# Fitting a helical minibinder to glutathione S-transferase U8

The site on the C-terminal domain of Arabidopsis thaliana glutathione S-transferase U8 posed a problem of mixed chemistry. Its helices presented aromatic and aliphatic side chains among acidic and basic ones, so a binder had to cover greasy surface without leaving buried charges unpaired.

Target sequence: DPYERAMARFWAKYVDEKVMLAVKKACWGPESEREKEVKEAYEGLKCLEKELGDKLFFGGETIGFVDIAADFIGYWLGIFQEASGVTIMTAEEFPKLQRWSEDFVGNNFIKEVLPPKEKLVAV

Starting minibinder, 63 residues: MSKREKARKRKGIFFDLQIPEQEEIRKAIEKSSDSTELSPDLREALRKIYKKYRDAILEVISQ

The two are predicted to dock like this:
């Protein structure tokens, strides 16, 4: 479906350019900018959660382009939040993204290609 | 270098590896067909990209 293809490209770019940038700045940028960047990341994540809705994945029943583009959110964000002490995404504020993150890391393709989280947290 | 400074540097390296990984992933998606699903060819291309950066990340944390 051309419309679905166009929306998938839009959301993949949105994740790359807005959410990722805000998270990087919140975690590693100036402390004076942290509150602003956390708010930007929070707003971006809210938009993304609305797009997810009640779907299992952004691609529907299976992993699609947007899910892959959002792999940082599904896999790495929790690690970076723990390491930096900055909290942006929580189960309380983002229940659908949290559920998606669990389904994402449990997907067989994703488990095949990404390291176990346990090895990364131990560092 | 203190233990805390070493950990901070290592986390920065993780992030630096994520940026080029995401760029490669985006390029692979852009080169694929116009489907929203992951074709077998795209899955194989993604597998190679992820493995490359997974191994680099694991090497860094095992120092």
């Amino acid at each position: 479906d051309p419309y679905e293809r166009a929306m998938a490209r839009f959301w993949a770019k949105y994740v790359d350019e807005k959410v990722m940038l805000a998270v990087k700045k919140a975690c590693w940028g100036p402390e004076s900018e942290r509150e602003k960047e956390v708010k930007e990341a929070y707003e971006g994540l809210k938009c993304l959660e609305k797009e997810l809705g009640d779907k299992l994945f952004f691609g529907g029943e299976t992993i699609g382009f947007v899910d892959i583009a959002a792999d940082f959110i599904g896999y790495w964000l929790g690690i970076f939040q723990e390491a930096s002490g900055v909290t942006i995404m929580t189960a309380e504020e983002f229940p659908k993204l949290q559920r998606w993150s669990e389904d994402f890391v449990g997907n067989n393709f994703i488990k095949e290609v990404l390291p176990p989280k346990e090895k990364l947290v131990a560092v | 270098m203190s233990k805390r400074e070493k950990a901070r540097k290592r986390k920065g390296i993780f992030f630096d590896l994520q940026i080029p990984e995401q760029e490669e992933i985006r390029k692979a998606i852009e080169k694929s067909s116009d489907s929203t699903e992951l074709s077998p060819d795209l899955r194989e291309a993604l597998r190679k990209i992820y493995k490359k950066y997974r191994d680099a990340i694991l090497e860094v944390i095992s120092q």

The binder lay against the site as two helices joined by a loop. All structures here were computed predictions, and each outcome came from scoring the modelled interface rather than from measurement. Every mutant carried swaps in the binder and was compared with the working design, the best one up to that point.

## The two helices and their connecting loop

The mutant p.Ile19Glu/p.Ile57Tyr scored about level with the starting design, which remained the working design. On helix 1, Ile19 had only grazed target Met20 and Lys24, whereas Glu19 formed a salt bridge with that lysine. On helix 2, Tyr57 kept the isoleucine's contact with target Trp76 and also reached Pro115 and Leu120. Contacts lost by binder Arg47 and Tyr50 may have offset these additions.

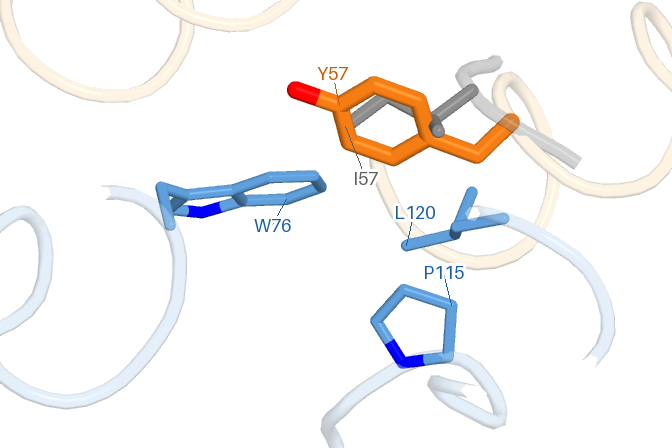
The p.Ile57Tyr swap beside target Trp76, Pro115 and Leu120, with the old side chain gray, the new one orange and target residues blue. These views use one predicted model apiece and draw its polar contacts as dashes; the text counts only contacts that most of the models share.

Next, p.Phe15Asn/p.Asp34Gly scored below the working design. Phe15 on helix 1 had rested against target Met20, Lys24 and Phe72, while Asp34 in the loop had made a backbone hydrogen bond to target Arg5. The mutant could not be placed reliably. Asparagine would cover less nonpolar surface and glycine could loosen the loop, so either might have contributed.

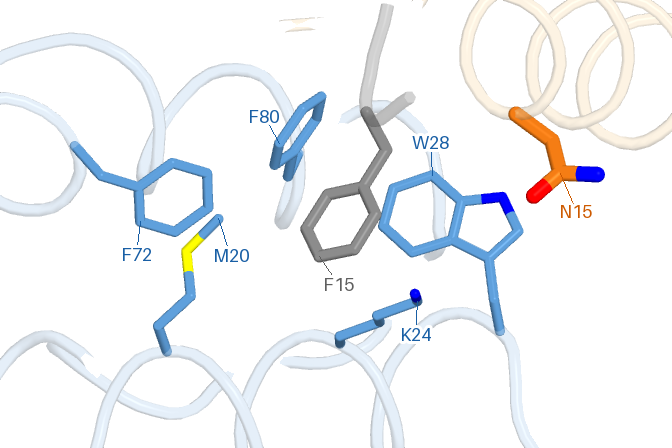
The p.Phe15Asn swap, laid onto the earlier pose, near target Met20, Lys24 and Phe72.

With p.Arg47His/p.Tyr50Phe, the binder scored far below the working design. On helix 2, Arg47 had paired with target Glu112, and Tyr50 had hydrogen-bonded to target Asp71 while touching Ile68, Val113 and Leu114. No dependable pose emerged, but both polar links were probably at risk: histidine is shorter and mostly neutral, and phenylalanine lacks the hydroxyl.

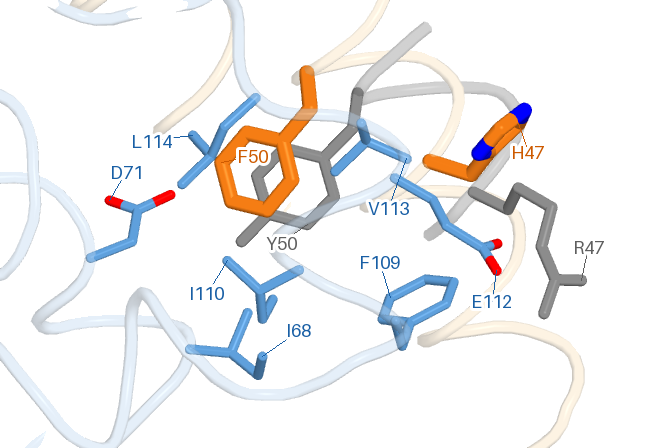
The p.Arg47His/p.Tyr50Phe swaps with target Ile68, Asp71, Phe109 and Glu112.

The mutant p.Phe15Tyr/p.Gln18Leu scored above the working design and replaced it. Gln18 had touched target Trp76, whereas Leu18 lay among target Phe72, Trp76 and Phe80, a plausible gain from placing hydrocarbon against aromatic rings. Position 15 traded target Met20, Lys24 and Phe72 for Trp28. The two helix 1 swaps arrived together, so neither could take sole credit.

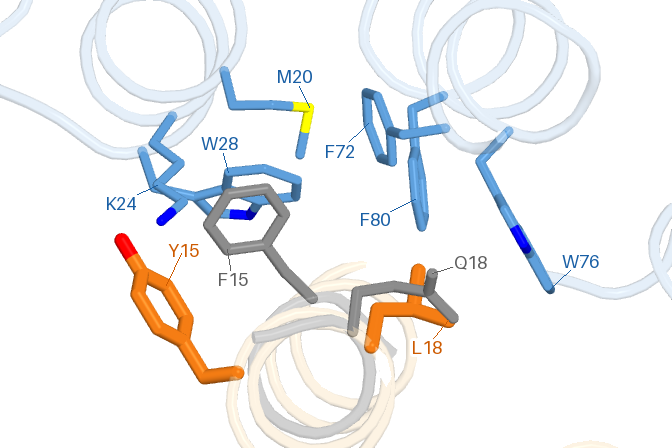
The p.Phe15Tyr/p.Gln18Leu swaps among target Trp28, Phe72, Trp76 and Phe80.

Built on that design, p.Leu18Pro/p.Leu46Phe scored far below it. The model gave no trustworthy placement. Proline removed the leucine from the target's aromatic cluster and, lacking a backbone NH, may have disrupted helix 1. On helix 2, phenylalanine might also have crowded the space where Leu46 had met target Ile68.

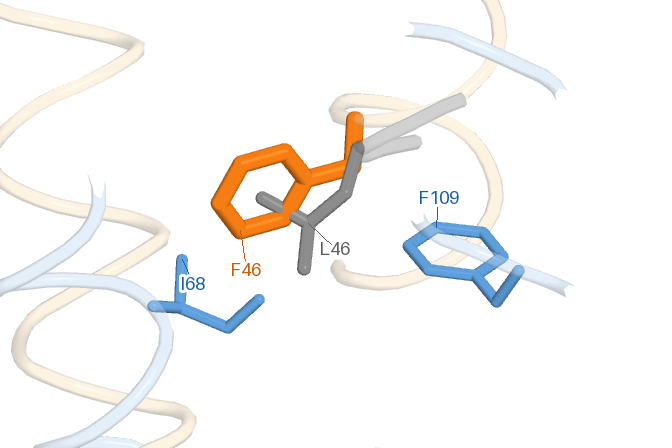
The p.Leu46Phe swap, laid onto the earlier pose, beside target Ile68 and Phe109.

The pair p.Ile19Asp/p.Leu46Val scored below the working design. Asp19 turned a glancing contact with target Lys24 into a salt bridge, and Val46 kept target Ile68 while adding Phe109. Elsewhere, binder Gln22 lost a hydrogen bond to target Asp16. The contacts did not clearly explain the drop, though both new residues are relatively poor helix formers.

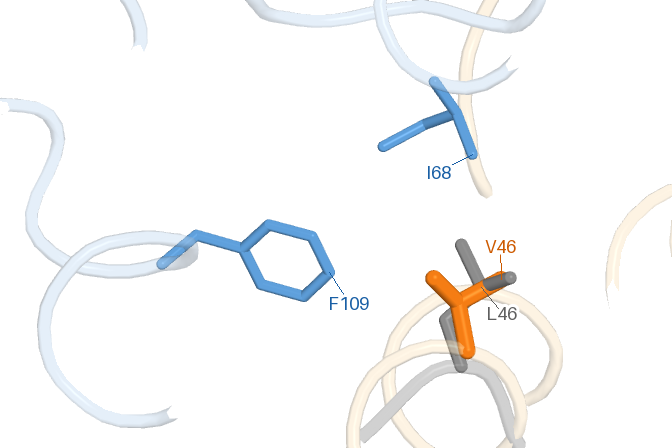
The p.Leu46Val swap beside target Ile68 and Phe109.

The mutant p.Ile25His/p.Arg26Tyr scored far below the working design. Ile25 on helix 1 had only brushed target Ile68 and Asp71; histidine leaned on the former and hydrogen-bonded to the latter. Tyr26 engaged target Arg9 but gave up the arginine's salt bridge to target Asp16. Losing that charge pair may have mattered, although the whole pose also shifted.

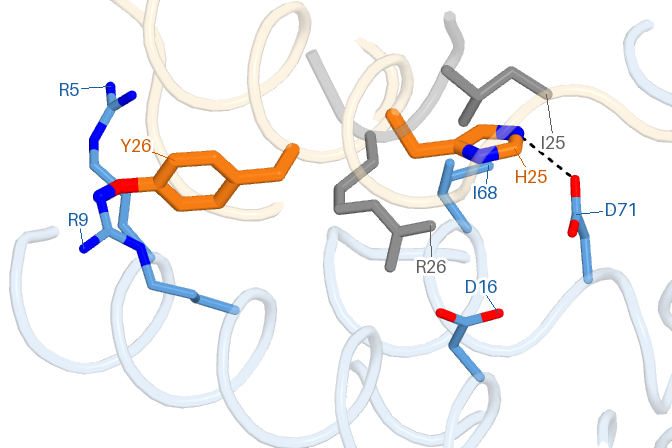
The p.Ile25His/p.Arg26Tyr swaps with target Arg9, Asp16, Ile68 and Asp71.

Combining p.Lys6Glu/p.Arg47Lys gave a score below the working design. Position 6 stayed at the fringe, near target Ala122, and Lys47 preserved the salt bridge to target Glu112 and the contacts with Phe109 and Val113. Binder Ile61 lost touch with target Leu120, but such small changes offered no clear explanation.

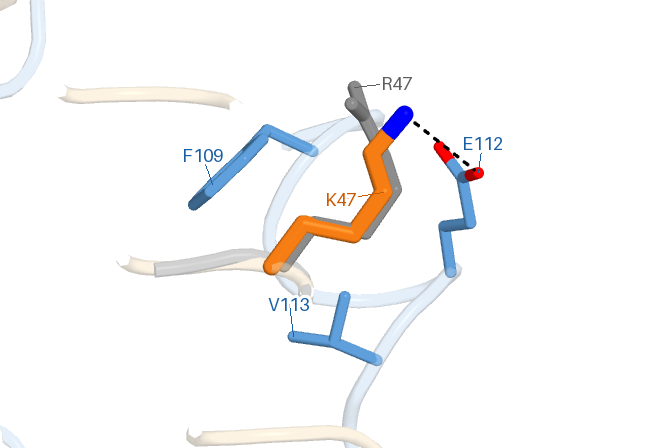
The p.Arg47Lys swap against target Phe109, Glu112 and Val113.

## Along the face of helix 1

The mutant p.Arg8Phe/p.Ile29Phe scored far above the working design and was carried forward. Binder Arg8 had lacked a steady partner, whereas Phe8 met target Cys27, Trp28 and Ser84, with a backbone hydrogen bond to Trp28. Position 29 kept target Phe65, exchanged Ile68 for Arg5 and Ala8, and moved its backbone hydrogen bond from target Arg9 to Arg5.

The pose shifted too, bringing binder Lys11 against target Ile79, Phe80 and Ala83. A ring toward each end may have seated the helix more fully, but neither swap was tested alone.

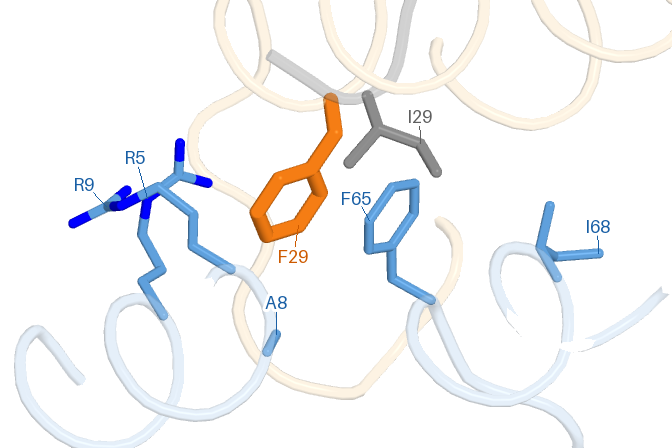
The p.Ile29Phe swap among target Arg5, Ala8, Arg9, Phe65 and Ile68.

On this new background, p.Tyr15Leu/p.Arg26Lys scored below the working design. Tyr15 had by now spanned target Met20, Lys24, Trp28, Phe72 and Phe80, hydrogen-bonding to the Met20 backbone. Leucine retained only Lys24, and binder Phe8 parted from target Cys27 and Trp28. Lys26 kept the salt bridge to target Asp16, which pointed toward the missing ring as a cause without clearing the lysine.

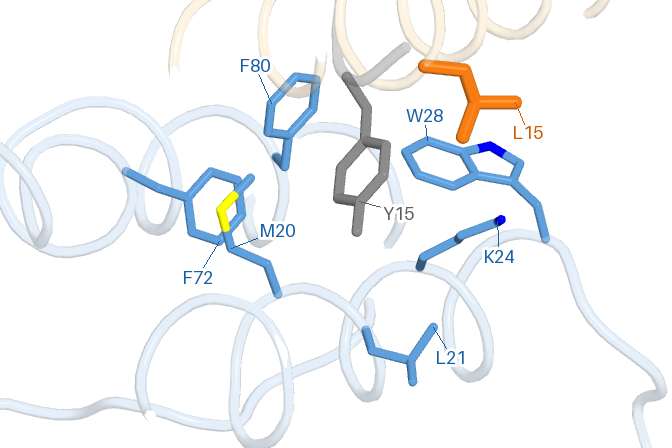
The p.Tyr15Leu swap with target Met20, Lys24, Trp28, Phe72 and Phe80.

For p.Ala7Tyr/p.Ile19Leu, the score fell far below the working design. Ala7 had skimmed target Val123, but Tyr7 lay against target Trp28, while binder Phe8 lost both that residue and Cys27. Position 19 stayed marginal near target Met20. The added ring may have competed with its neighbor for the same surface.

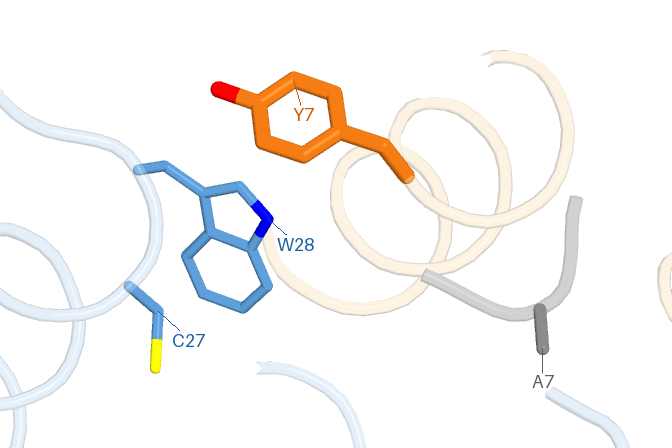
The p.Ala7Tyr swap near target Cys27 and Trp28, with the old binder laid onto the new pose.

The mutant p.Ala7Ile/p.Tyr15Phe also scored far below the working design. Ile7 found no lasting partner, and Phe15 kept only target Lys24, without the hydrogen bond to Met20. Binder Lys11 also left target Ile79 and Phe80. The tyrosine hydroxyl may have helped position this stretch of helix, although extra bulk at position 7 could equally have disturbed it.

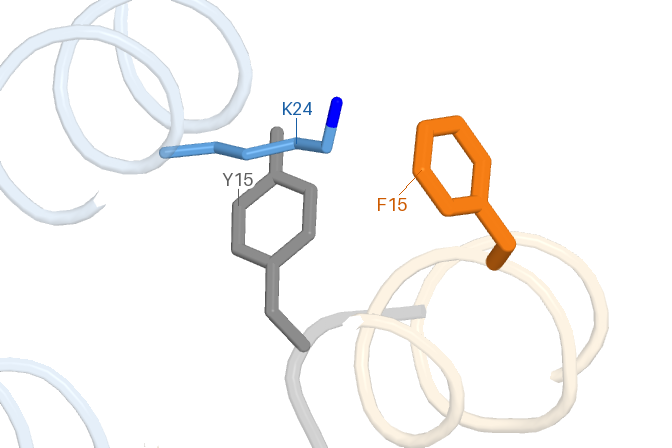
The p.Tyr15Phe swap beside target Lys24, with the old binder laid onto the new pose.

## Polar contacts and the surface around target Phe65

With p.Gln22Leu/p.Arg54Leu, the design scored far below the working one. Gln22 on helix 1 had touched target Met20 and hydrogen-bonded to Asp71, and Arg54 on helix 2 had bonded to the backbone of target Val113 beside Pro115. The new pose was uncertain, but leucine side chains could supply neither bond and may have left those acceptors unsatisfied.

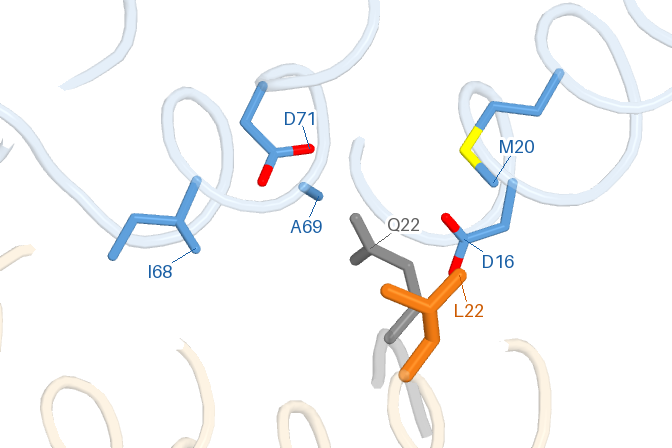
The p.Gln22Leu swap near target Asp16, Met20 and Asp71.

The pair p.Phe29Asp/p.Arg43Gln scored far below the working design. Phe29 had covered target Arg5, Ala8 and Phe65, and Arg43 on helix 2 had lain against target Phe109. With no reliable pose, the cause remained open. Despite the target's nearby arginines, a small carboxylate was probably a poor substitute for a ring on nonpolar surface.

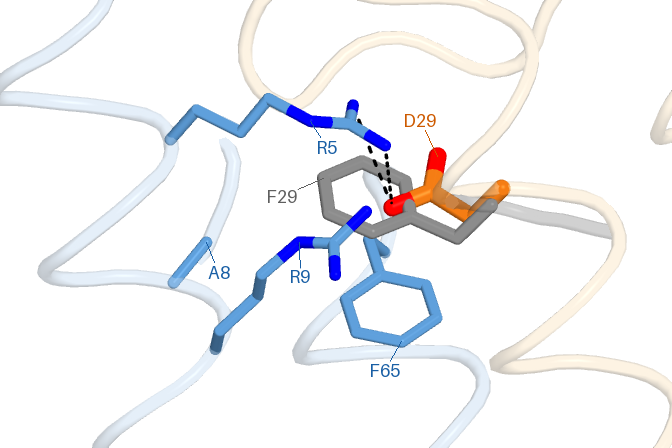
The p.Phe29Asp swap with target Arg5, Ala8, Arg9 and Phe65.

The mutant p.Glu30Arg/p.Ser33Glu scored roughly even with the working design and was not kept. Glu30 had formed salt bridges with target Arg5 and Arg9, which Arg30 hardly reached. In the loop, position 33 went from a faint contact with target Arg5 to a backbone hydrogen bond. Either the salt bridges contributed little or the new glutamate compensated.

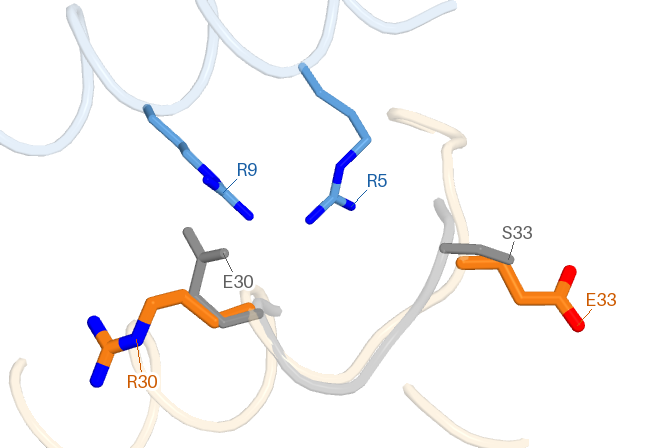
The p.Glu30Arg/p.Ser33Glu swaps beside target Arg5 and Arg9.

Introducing p.Ile25Phe/p.Arg43Met put the score far below the working design. Both positions kept their target partners, Phe65 and Ile68 for the first and Phe109 for the second, so local contacts did not explain it. Farther away, binder Phe8 lost target Cys27, Ser84 and its hydrogen bond to Trp28. A larger residue at position 25 might have tilted helix 1.

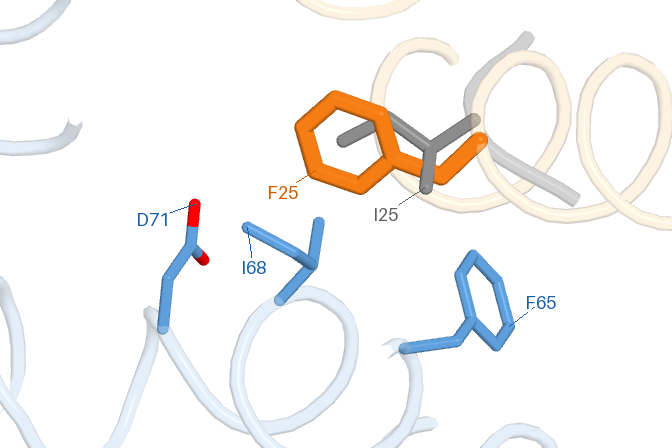
The p.Ile25Phe swap against target Phe65, Ile68 and Asp71.

The mutant p.Phe14Ala/p.Arg26Lys scored below the working design. Phe14 on helix 1 had reached target Trp76, Leu120 and Val123, whereas alanine held no consistent contact. Lys26 again paired with target Asp16 and touched Ala12. Lost nonpolar coverage was a plausible cause, but both mutants containing Lys26 had declined, so a cost from lysine could not be excluded.

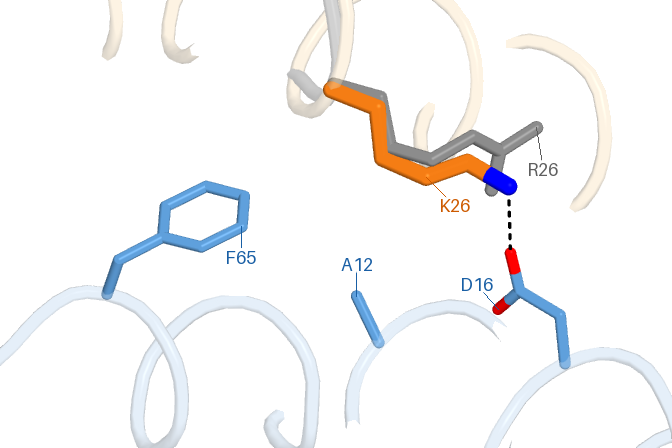
The p.Arg26Lys swap near target Ala12, Asp16 and Phe65.

## The whole interface

The best design carried p.Arg8Phe/p.Phe15Tyr/p.Gln18Leu/p.Ile29Phe. It scored far above the start, and its interface was predicted with confidence.

Final sequence: MSKREKAFKRKGIFYDLLIPEQEEIRKAFEKSSDSTELSPDLREALRKIYKKYRDAILEVISQ

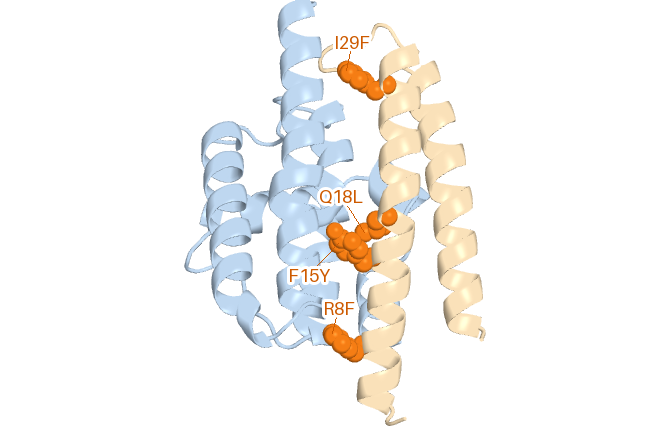
The final complex, with the target pale blue, the binder pale orange and side chains that differ from the start as orange spheres.

The predictions favored a long, largely nonpolar face on binder helix 1. It placed phenylalanine at position 8 against target Cys27 and Trp28, and another at 29 against target Ala8 and Phe65. Between them, binder Phe14, Tyr15 and Leu18 covered the target's aromatic cluster, with the tyrosine also bonding to target backbone. Binder Ile25, Leu38 and Leu46 supplied aliphatic cover around target Ile68.

The favored design also retained specific polar partners: binder Gln22 and Tyr50 for target Asp71, Arg26 for target Asp16, Arg47 for target Glu112, and Arg54 for the backbone of target Val113. An added salt bridge from position 19 brought no evident benefit.

Because every swap came paired, the cautions for individual positions remained inferences. The predictions argued against stripping those polar partners, removing rings at 14, 15 or 29, adding bulk at 7 or 25, and putting proline inside helix 1. They favored side chains that covered the target's nonpolar patches while leaving neighboring contacts in place.